Engineer: The target is the Mth938-like domain-containing protein from Sphingomonadales.

Target sequence: MELRRDDAGQGPIVTGFAGRGFRVRDDVFPGGLLLSPVRALAWTGAPSPDELTLAVLGDLLDVEPRPEFLLLGTGAGLRQPPRAFVRELEAKGIGVEVMDSRAAARAWGVLRAEERWIVAALLPL

Starting antibody Fv: VH: EVQLVESGGGLVQPGGSLRLSCAASGFSVSSKPIHWVRQAPGKGLEWVGAIYLPVGDTNYADSVKGRFTISADTSKNTAYLQMNSLRAEDTAVYYCARKVRLRRGVAFLYWGQGTLVTVSS VL: DIQMTQSPSSLSASVGDRVTITCRASQVIGNRLAWYQQKPGKAPKLLIYAASSLQSGVPSRFSGSGSGTDFTLTISSLQPEDFATYYCQQLSILTYTFGQGTKVEIK

Structure prediction before any mutation:
């Protein structure tokens, strides 16, 4: 079965964890992880959950069409992001769903299997 | 053409077990999750759970967690709902349903006809 | 889980009436809400998704509005075939909760 495509059906899937990081198919991301329907990127310089701003997401939100929500993994435990961070995303029409990073990694796979058009930012475990 | 057909409903005693089937056509269960939704007589709809392949993850409503198990046989393109330790409140019509991505969001577009499970002495 | 509260639980109206049904979520769900119609002995039928988007083949007398936590389904001019029970459903994330339903009876 050939899985090499550039559409959402062949996009990144978190398949495991490695240390504080994540396994995405054949790749290992030892720190934080950014996910879109088409790519996975190392999230270098990811801040603590309570210091999150849109700037630290880089171009993650630059997907067409606009993502339905950001799936935010807050690390080993559940932490709430700043209200301003959430409000800025909501002002762009993008929801925010917050979980610890292990839960978020699992939810990513389930949500992408249901073809939800979303992005994720996962802080290290 | 997407179709879903439930089977396996019937009468069962409290504490018993029953397995429901959801035969899918027009799509592969390995590529699209199957959801189970039930409706007690004269009552509203209740989401029961789903299976997400190929990962194999499942999610369940709290009311059935630990008693119900969802599985699939991709060679038969069929999902299953194994119901154990059945209670009278599990009496319902059980639907399988498929959630689809539409232009602006998701919704449960395709439903089977339902199969009735009656849990009674 | 996110609770969905529908109001009213039932109503009676005449053909041609404007009917409104409301749905409230226990937490913010954005626009991730659908409306379904169910007739006796049948599976639910999708009417509205993403709070306000009309599904293909659904008559234009049906409309949805709202965002966040408060949502409304409107039937602008009730027809005899609209006798049914209507459900809202949140599709915010991994679990999917329905409202308890609103039965619409036509006089």
């Amino acid at each position: 079965m050939e899985l090499r495509r550039d559409d959402a059906g062949q996009g990144p899937i978190v398949t495991g964890f490695a240390g504080r990081g994540f396994r995405v198919r054949d790749d290992v991301f030892p720190g934080g992880l950014l996910l879109s329907p088409v790519r996975a990127l190392a999230w270098t310089g990811a801040p603590s959950p309570d210091e999150l701003t849109l700037a630290v997401l880089g171009d993650l939100l630059d997907v067409e069409p606009r993502p339905e929500f950001l799936l935010l993994g807050t690390g080993a435990g559940l932490r709430q992001p700043p209200r301003a961070f959430v409000r800025e995303l909501e002002a762009k029409g993008i929801g925010v769903e917050v979980m610890d990073s292990r839960a978020a990694a699992r939810a990513w796979g389930v949500l992408r299997a249901e073809e939800r058009w979303i992005v994720a930012a996962l802080l290290p475990l | 053409e997407v179709q879903l057909v439930e089977s396996g409903g019937g009468l069962v005693q409290p504490g018993g077990s029953l397995r429901l089937s959801c035969a899918a056509s027009g799509f592969s269960v390995s590529s699209k999750p199957i959801h189970w939704v039930r409706q007690a007589p004269g009552k509203g709809l209740e989401w029961v759970g789903a299976i997400y392949l190929p990962v194999g993850d499942t999610n369940y409503a709290d009311s059935v967690k630990g008693r119900f198990t969802i599985s699939a046989d991709t060679s038969k393109n069929t999902a299953y709902l194994q119901m154990n330790s059945l209670r009278a409140e599990d009496t319902a019509v059980y639907y399988c349903a498929r959630k689809v991505r539409l232009r602006r969001g998701v919704a449960f577009l395709y439903w089977g006809q339902g199969t009735l499970v009656t849990v009674s002495s | 889980d996110i609770q969905m509260t529908q109001s009213p639980s039932s109503l009676s109206a005449s053909v041609g009436d404007r009917v409104t049904i409301t749905c409230r979520a226990s937490q913010v769900i954005g626009n991730r809400l659908a409306w379904y119609q169910q007739k006796p002995g049948k599976a639910p039928k999708l009417l509205i998704y993403a709070a306000s988007s009309l599904q293909s083949g659904v008559p234009s007398r049906f409309s949805g509005s709202g965002s966040g936590t408060d949502f409304t389904l409107t039937i602008s001019s009730l027809q005899p075939e609209d006798f049914a029970t209507y459900y809202c459903q949140q599709l915010s994330i991994l679990t999917y909760t329905f409202g308890q339903g609103t039965k619409v009876e036509i006089k």

Analyst: Every structure and effect on binding here is computed, not measured.

Engineer: The first round changes H:tyrosine 52 to tryptophan, with H: and L: marking the antibody chains, each numbered sequentially, and target residues unprefixed. This CDR-H2 tyrosine rests against Val110 and Glu114 and hydrogen-bonds to the latter. Is the variant predicted to bind more or less avidly?

Analyst: Far less avidly, so the starting design remains the current lead. No reliable bound structure emerges. The larger ring may not fit against this target helix.

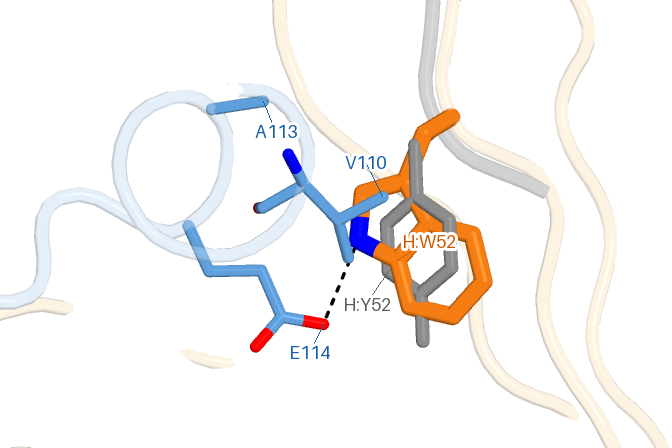
H:tyrosine 52 to tryptophan near Val110, Ala113 and Glu114, with the old side chain gray, the new one orange and target residues blue. The close-ups each come from a single predicted structure, whose polar contacts are dashed; the text follows the consensus of the predictions, so the two can differ.

Engineer: In CDR-L3, L:Ser92 hydrogen-bonds to Glu97. Does L:serine 92 to glycine weaken or strengthen the predicted grip?

Analyst: It weakens it greatly and is dropped. The binding arrangement becomes uncertain. Glycine removes the hydroxyl and adds flexibility, and either could unsettle the loop.

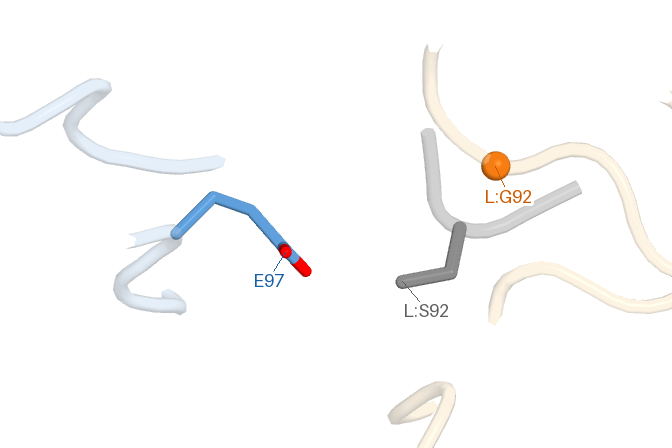
L:serine 92 to glycine beside Glu97.

Engineer: H:Arg101 in CDR-H3 lies against Glu115 and Trp117, near the like-charged Arg112. With H:arginine 101 to methionine, would you expect a stronger or weaker binder?

Analyst: Much weaker in the prediction, so arginine stays. There is no dependable complex to inspect. Arginine's fit with the acidic and aromatic side chains probably outweighs any repulsion from Arg112.

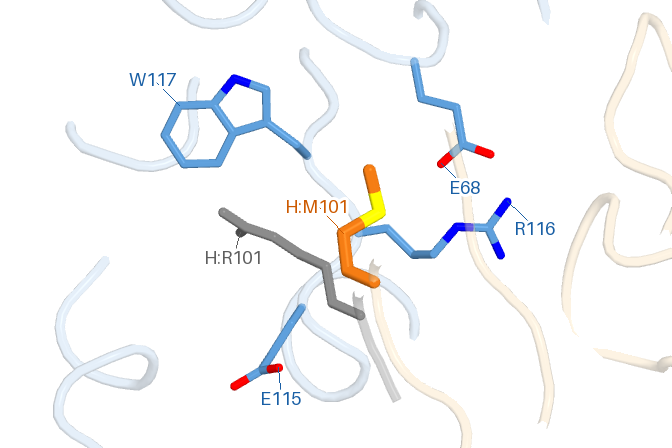
H:arginine 101 to methionine among Glu68, Glu115, Arg116 and Trp117.

Engineer: H:Lys32 in CDR-H1 forms a salt bridge with Glu115. Does H:lysine 32 to histidine bind more or less avidly than the current lead?

Analyst: About equally, as modelled, and it is not adopted. Histidine hydrogen-bonds to Glu115, suggesting that a polar partner suffices here. Elsewhere, H:Arg101 is no longer close to Arg112, and L:Leu94 loses contact with Ala107.

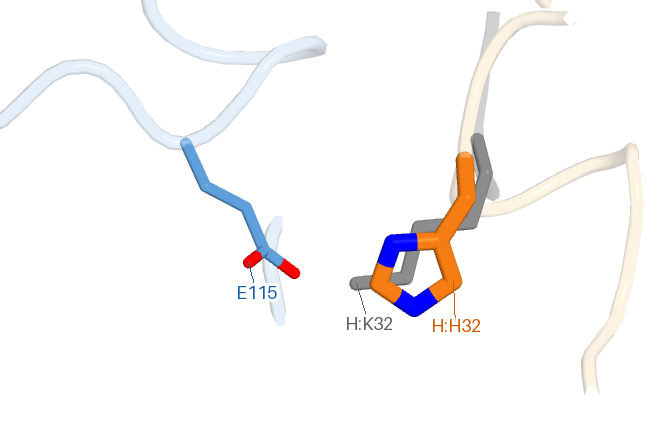
H:lysine 32 to histidine beside Glu115.

Engineer: L:Asn31 in CDR-L1 has no consistent contact with the target. What does L:asparagine 31 to phenylalanine do to the grip?

Analyst: It strengthens the predicted grip, making this the current lead. The ring settles against Gly93, where the lack of a side chain may let it lie close to the backbone. The Arg112 and Ala107 contacts disappear just as in the previous round, so the new packing is the likelier explanation.

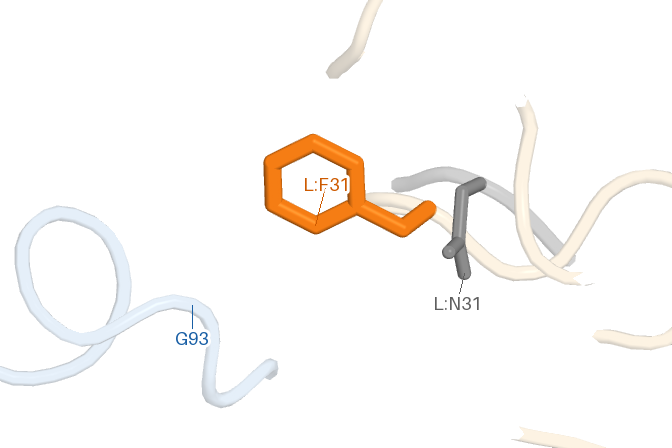
L:asparagine 31 to phenylalanine beside Gly93.

Engineer: Its neighbor L:Arg32 touches Phe69 and Glu97, forming a salt bridge with the latter. Would L:arginine 32 to glutamate give a stronger or weaker binder?

Analyst: A far weaker one is predicted, and it is discarded. No trustworthy arrangement appears. Reversing the charge would put an acid opposite Glu97, presumably turning attraction into repulsion.

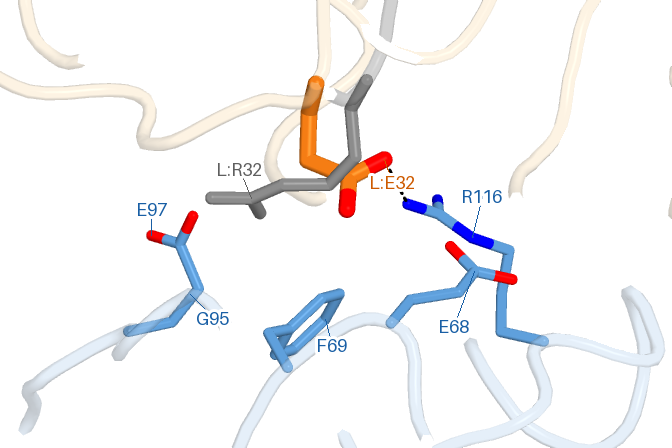
L:arginine 32 to glutamate near Glu68, Phe69, Glu97 and Arg116.

Engineer: H:Leu109 in CDR-H3 makes no lasting target contact. Does H:leucine 109 to aspartate bind more or less avidly?

Analyst: Far less avidly by the prediction, so leucine is retained. The complex cannot be placed with confidence, and target contacts do not explain why. Perhaps leucine supports the loop's base in a way that a short, charged side chain cannot.

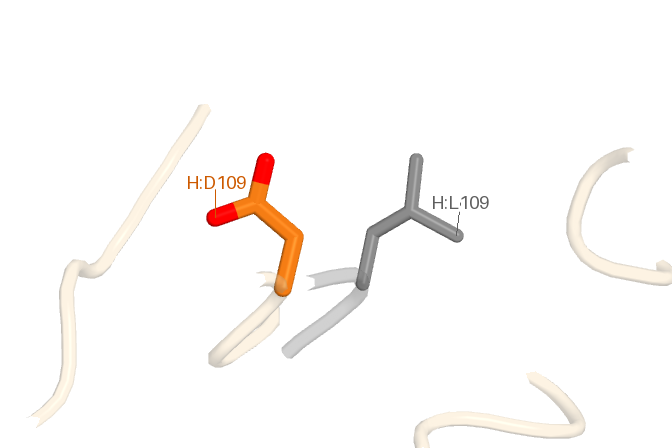
H:leucine 109 to aspartate, with no target residue close enough to show.

Engineer: In the same loop, H:Arg103 only grazes Pro65. Does H:arginine 103 to glycine loosen or tighten the grip?

Analyst: It tightens the modelled grip and joins the current lead. Glycine makes no steady contact itself, but H:Arg104 now leans on Pro65 and Arg66 and hydrogen-bonds to the Arg66 backbone. Less bulk or more backbone freedom probably lets this neighbor reach the target loop.

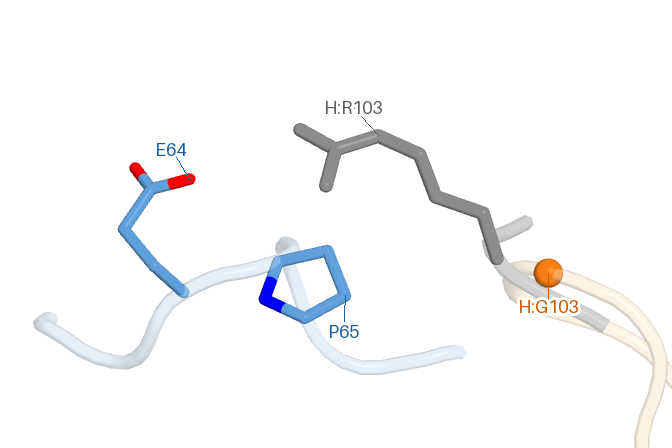
H:arginine 103 to glycine near Glu64 and Pro65.

Engineer: H:Pro54 in CDR-H2 has no regular contact with the target. Would H:proline 54 to glycine make a stronger or weaker binder?

Analyst: Stronger, according to the prediction, and it is carried forward. Again the new contact belongs to a neighbor: H:Val55 now meets Gly109. Releasing proline's constraint may let the loop settle onto the helix.

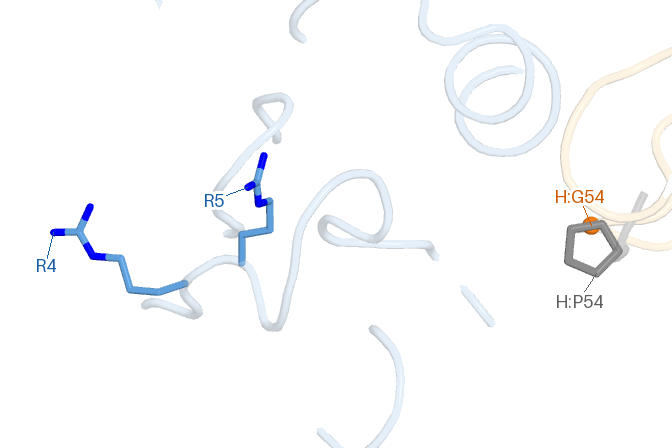
H:proline 54 to glycine near Arg4 and Arg5.

Engineer: H:Lys99 in CDR-H3 sits against Glu114 and forms a salt bridge with it, close to the positive Arg116. Does H:lysine 99 to arginine bind more or less avidly?

Analyst: Predicted binding is far less avid, so lysine stays. Yet arginine keeps the salt bridge, adds a hydrogen bond to the Glu114 backbone and is no longer close to Arg116, while H:Lys32 gains packing on Glu115. These contacts do not explain the loss, though the broader guanidinium group might strain the site.

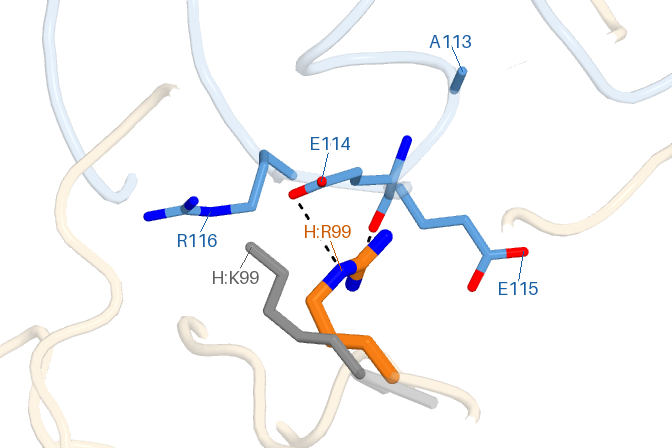
H:lysine 99 to arginine among Ala113, Glu114, Glu115 and Arg116.

Engineer: H:Gly105 in CDR-H3 just brushes Glu68. How does H:glycine 105 to serine affect the grip?

Analyst: The computed grip is essentially unchanged, and the current lead stands. Serine also only skims Glu68, so there seems to be room for a small side chain but little for it to gain.

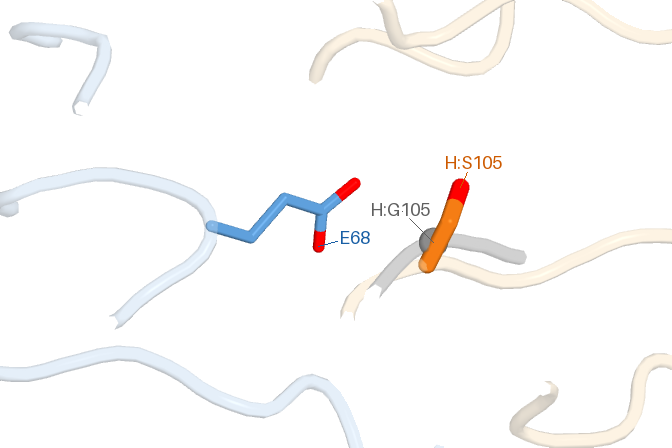
H:glycine 105 to serine beside Glu68.

Engineer: L:Arg32 now lies against Glu68 and Phe69, paired with Glu97 and near Arg116. Would L:arginine 32 to lysine be stronger or weaker?

Analyst: Weaker, as predicted, and it is set aside. Lysine keeps the packing and the salt bridge and avoids Arg116, so the contacts offer no clear cause. Arginine's flat guanidinium may pair better with Glu97 while lying against Phe69.

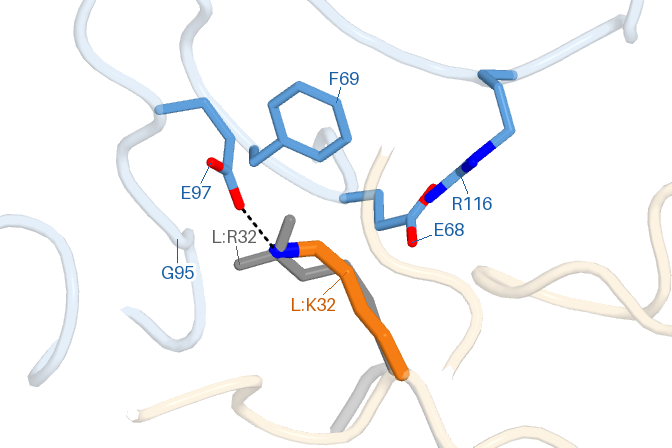
L:arginine 32 to lysine near Glu68, Phe69, Glu97 and Arg116.

Engineer: In the current lead, H:Tyr52 still rests on Val110 and Glu114, without its earlier hydrogen bond. Does H:tyrosine 52 to isoleucine bind more or less avidly?

Analyst: Less avidly in the model, so tyrosine remains. Isoleucine touches both residues, H:Lys32 gains packing on Glu115, and L:Arg32 is no longer near Arg116. Taken with the tryptophan result, this suggests that shape matters: isoleucine may cover too little and tryptophan take up too much room.

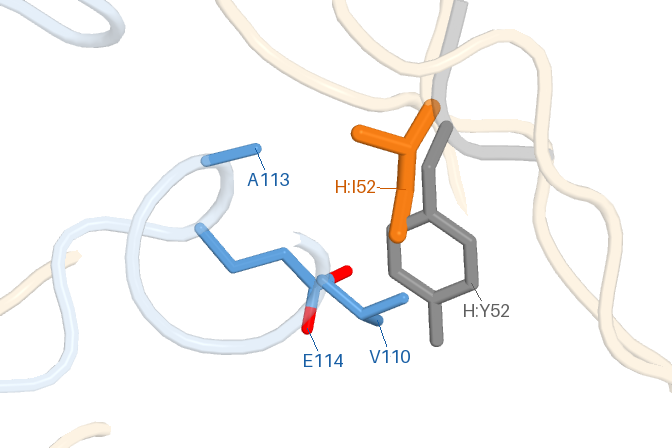
H:tyrosine 52 to isoleucine near Val110, Ala113 and Glu114.

Engineer: Return to L:Arg32, against Glu68 and Phe69 and paired with Glu97. Does L:arginine 32 to tyrosine weaken or strengthen the grip?

Analyst: It sharply weakens the predicted grip and is not kept. No convincing complex forms in the model. A ring might suit Phe69, but it cannot supply the salt bridge. Across the replacements here, positive charge appears essential and arginine's shape helpful.

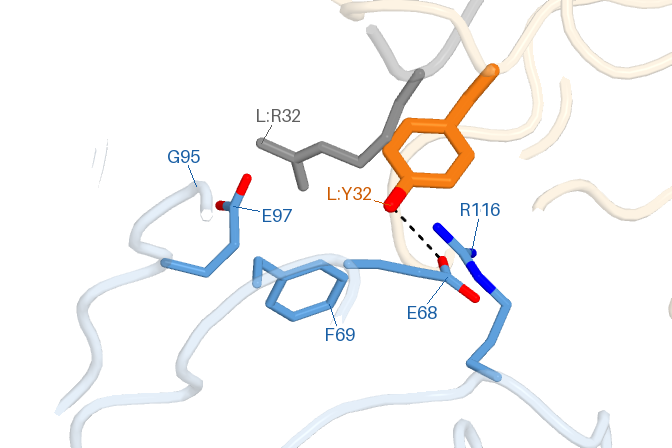
L:arginine 32 to tyrosine near Glu68, Phe69, Glu97 and Arg116.

Engineer: H:Arg104 lies along Pro65 and the like-charged Arg66, hydrogen-bonding to the backbones of Arg66, Pro67 and Gly93. Would H:arginine 104 to lysine be stronger or weaker?

Analyst: The prediction is weaker, so arginine stays. Lysine loses those contacts and barely reaches Glu68, and a new hydrogen bond from H:Asn59 to Arg106 does not compensate. Arginine's spread of donors can probably span several backbone carbonyls that a single amino group cannot.

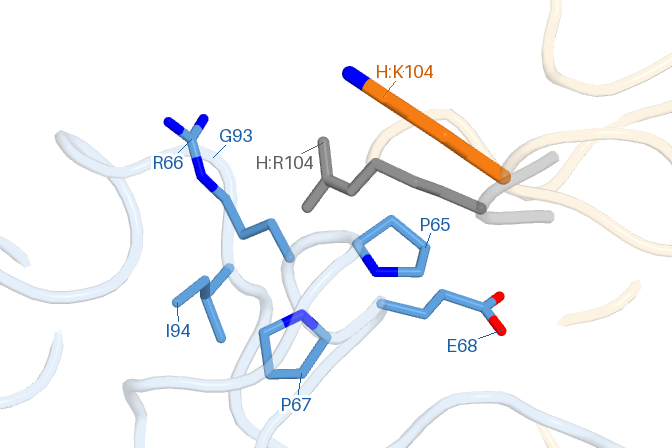
H:arginine 104 to lysine near Pro65, Arg66, Pro67, Glu68 and Gly93.

Engineer: Which design is best overall?

Analyst: The one combining L:asparagine 31 to phenylalanine, H:arginine 103 to glycine and H:proline 54 to glycine. It is predicted to bind far better than the start, with a confidently modelled interface.

Final sequence: VH: EVQLVESGGGLVQPGGSLRLSCAASGFSVSSKPIHWVRQAPGKGLEWVGAIYLGVGDTNYADSVKGRFTISADTSKNTAYLQMNSLRAEDTAVYYCARKVRLGRGVAFLYWGQGTLVTVSS VL: DIQMTQSPSSLSASVGDRVTITCRASQVIGFRLAWYQQKPGKAPKLLIYAASSLQSGVPSRFSGSGSGTDFTLTISSLQPEDFATYYCQQLSILTYTFGQGTKVEIK

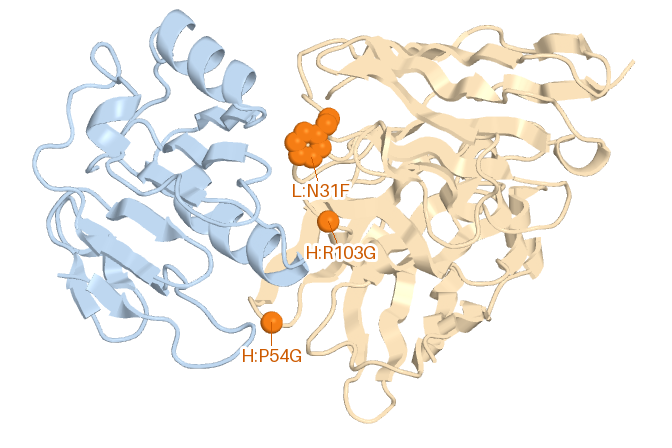
The final complex, with the target pale blue, the binder pale orange and side chains that differ from the start as orange spheres.

Engineer: What does this target want from a binder?

Analyst: The predictions favor closely matched partners for its glutamates. Glu114 takes H:Lys99, supported by hydrogen bonds from H:His35 and L:Tyr96. Glu97 takes L:Arg32 and the hydroxyl of L:Ser92, while Glu115 accepts lysine or histidine at H:32. Arginine is also preferred at H:101, against Trp117, and at H:104, for its backbone hydrogen bonds.

They favor tyrosine at H:52 against Val110, and phenylalanine at L:31, which ends up against Glu68. Glycines at H:54 and H:103 appear to help their neighbors reach the target.

They disfavor losing the charge at L:32 or H:101, removing the L:92 hydroxyl, putting aspartate at H:109, and using tryptophan or isoleucine at H:52. Even exchanging lysine and arginine costs predicted binding at H:99, H:104 and L:32, so the right charge seems to need the right shape as well.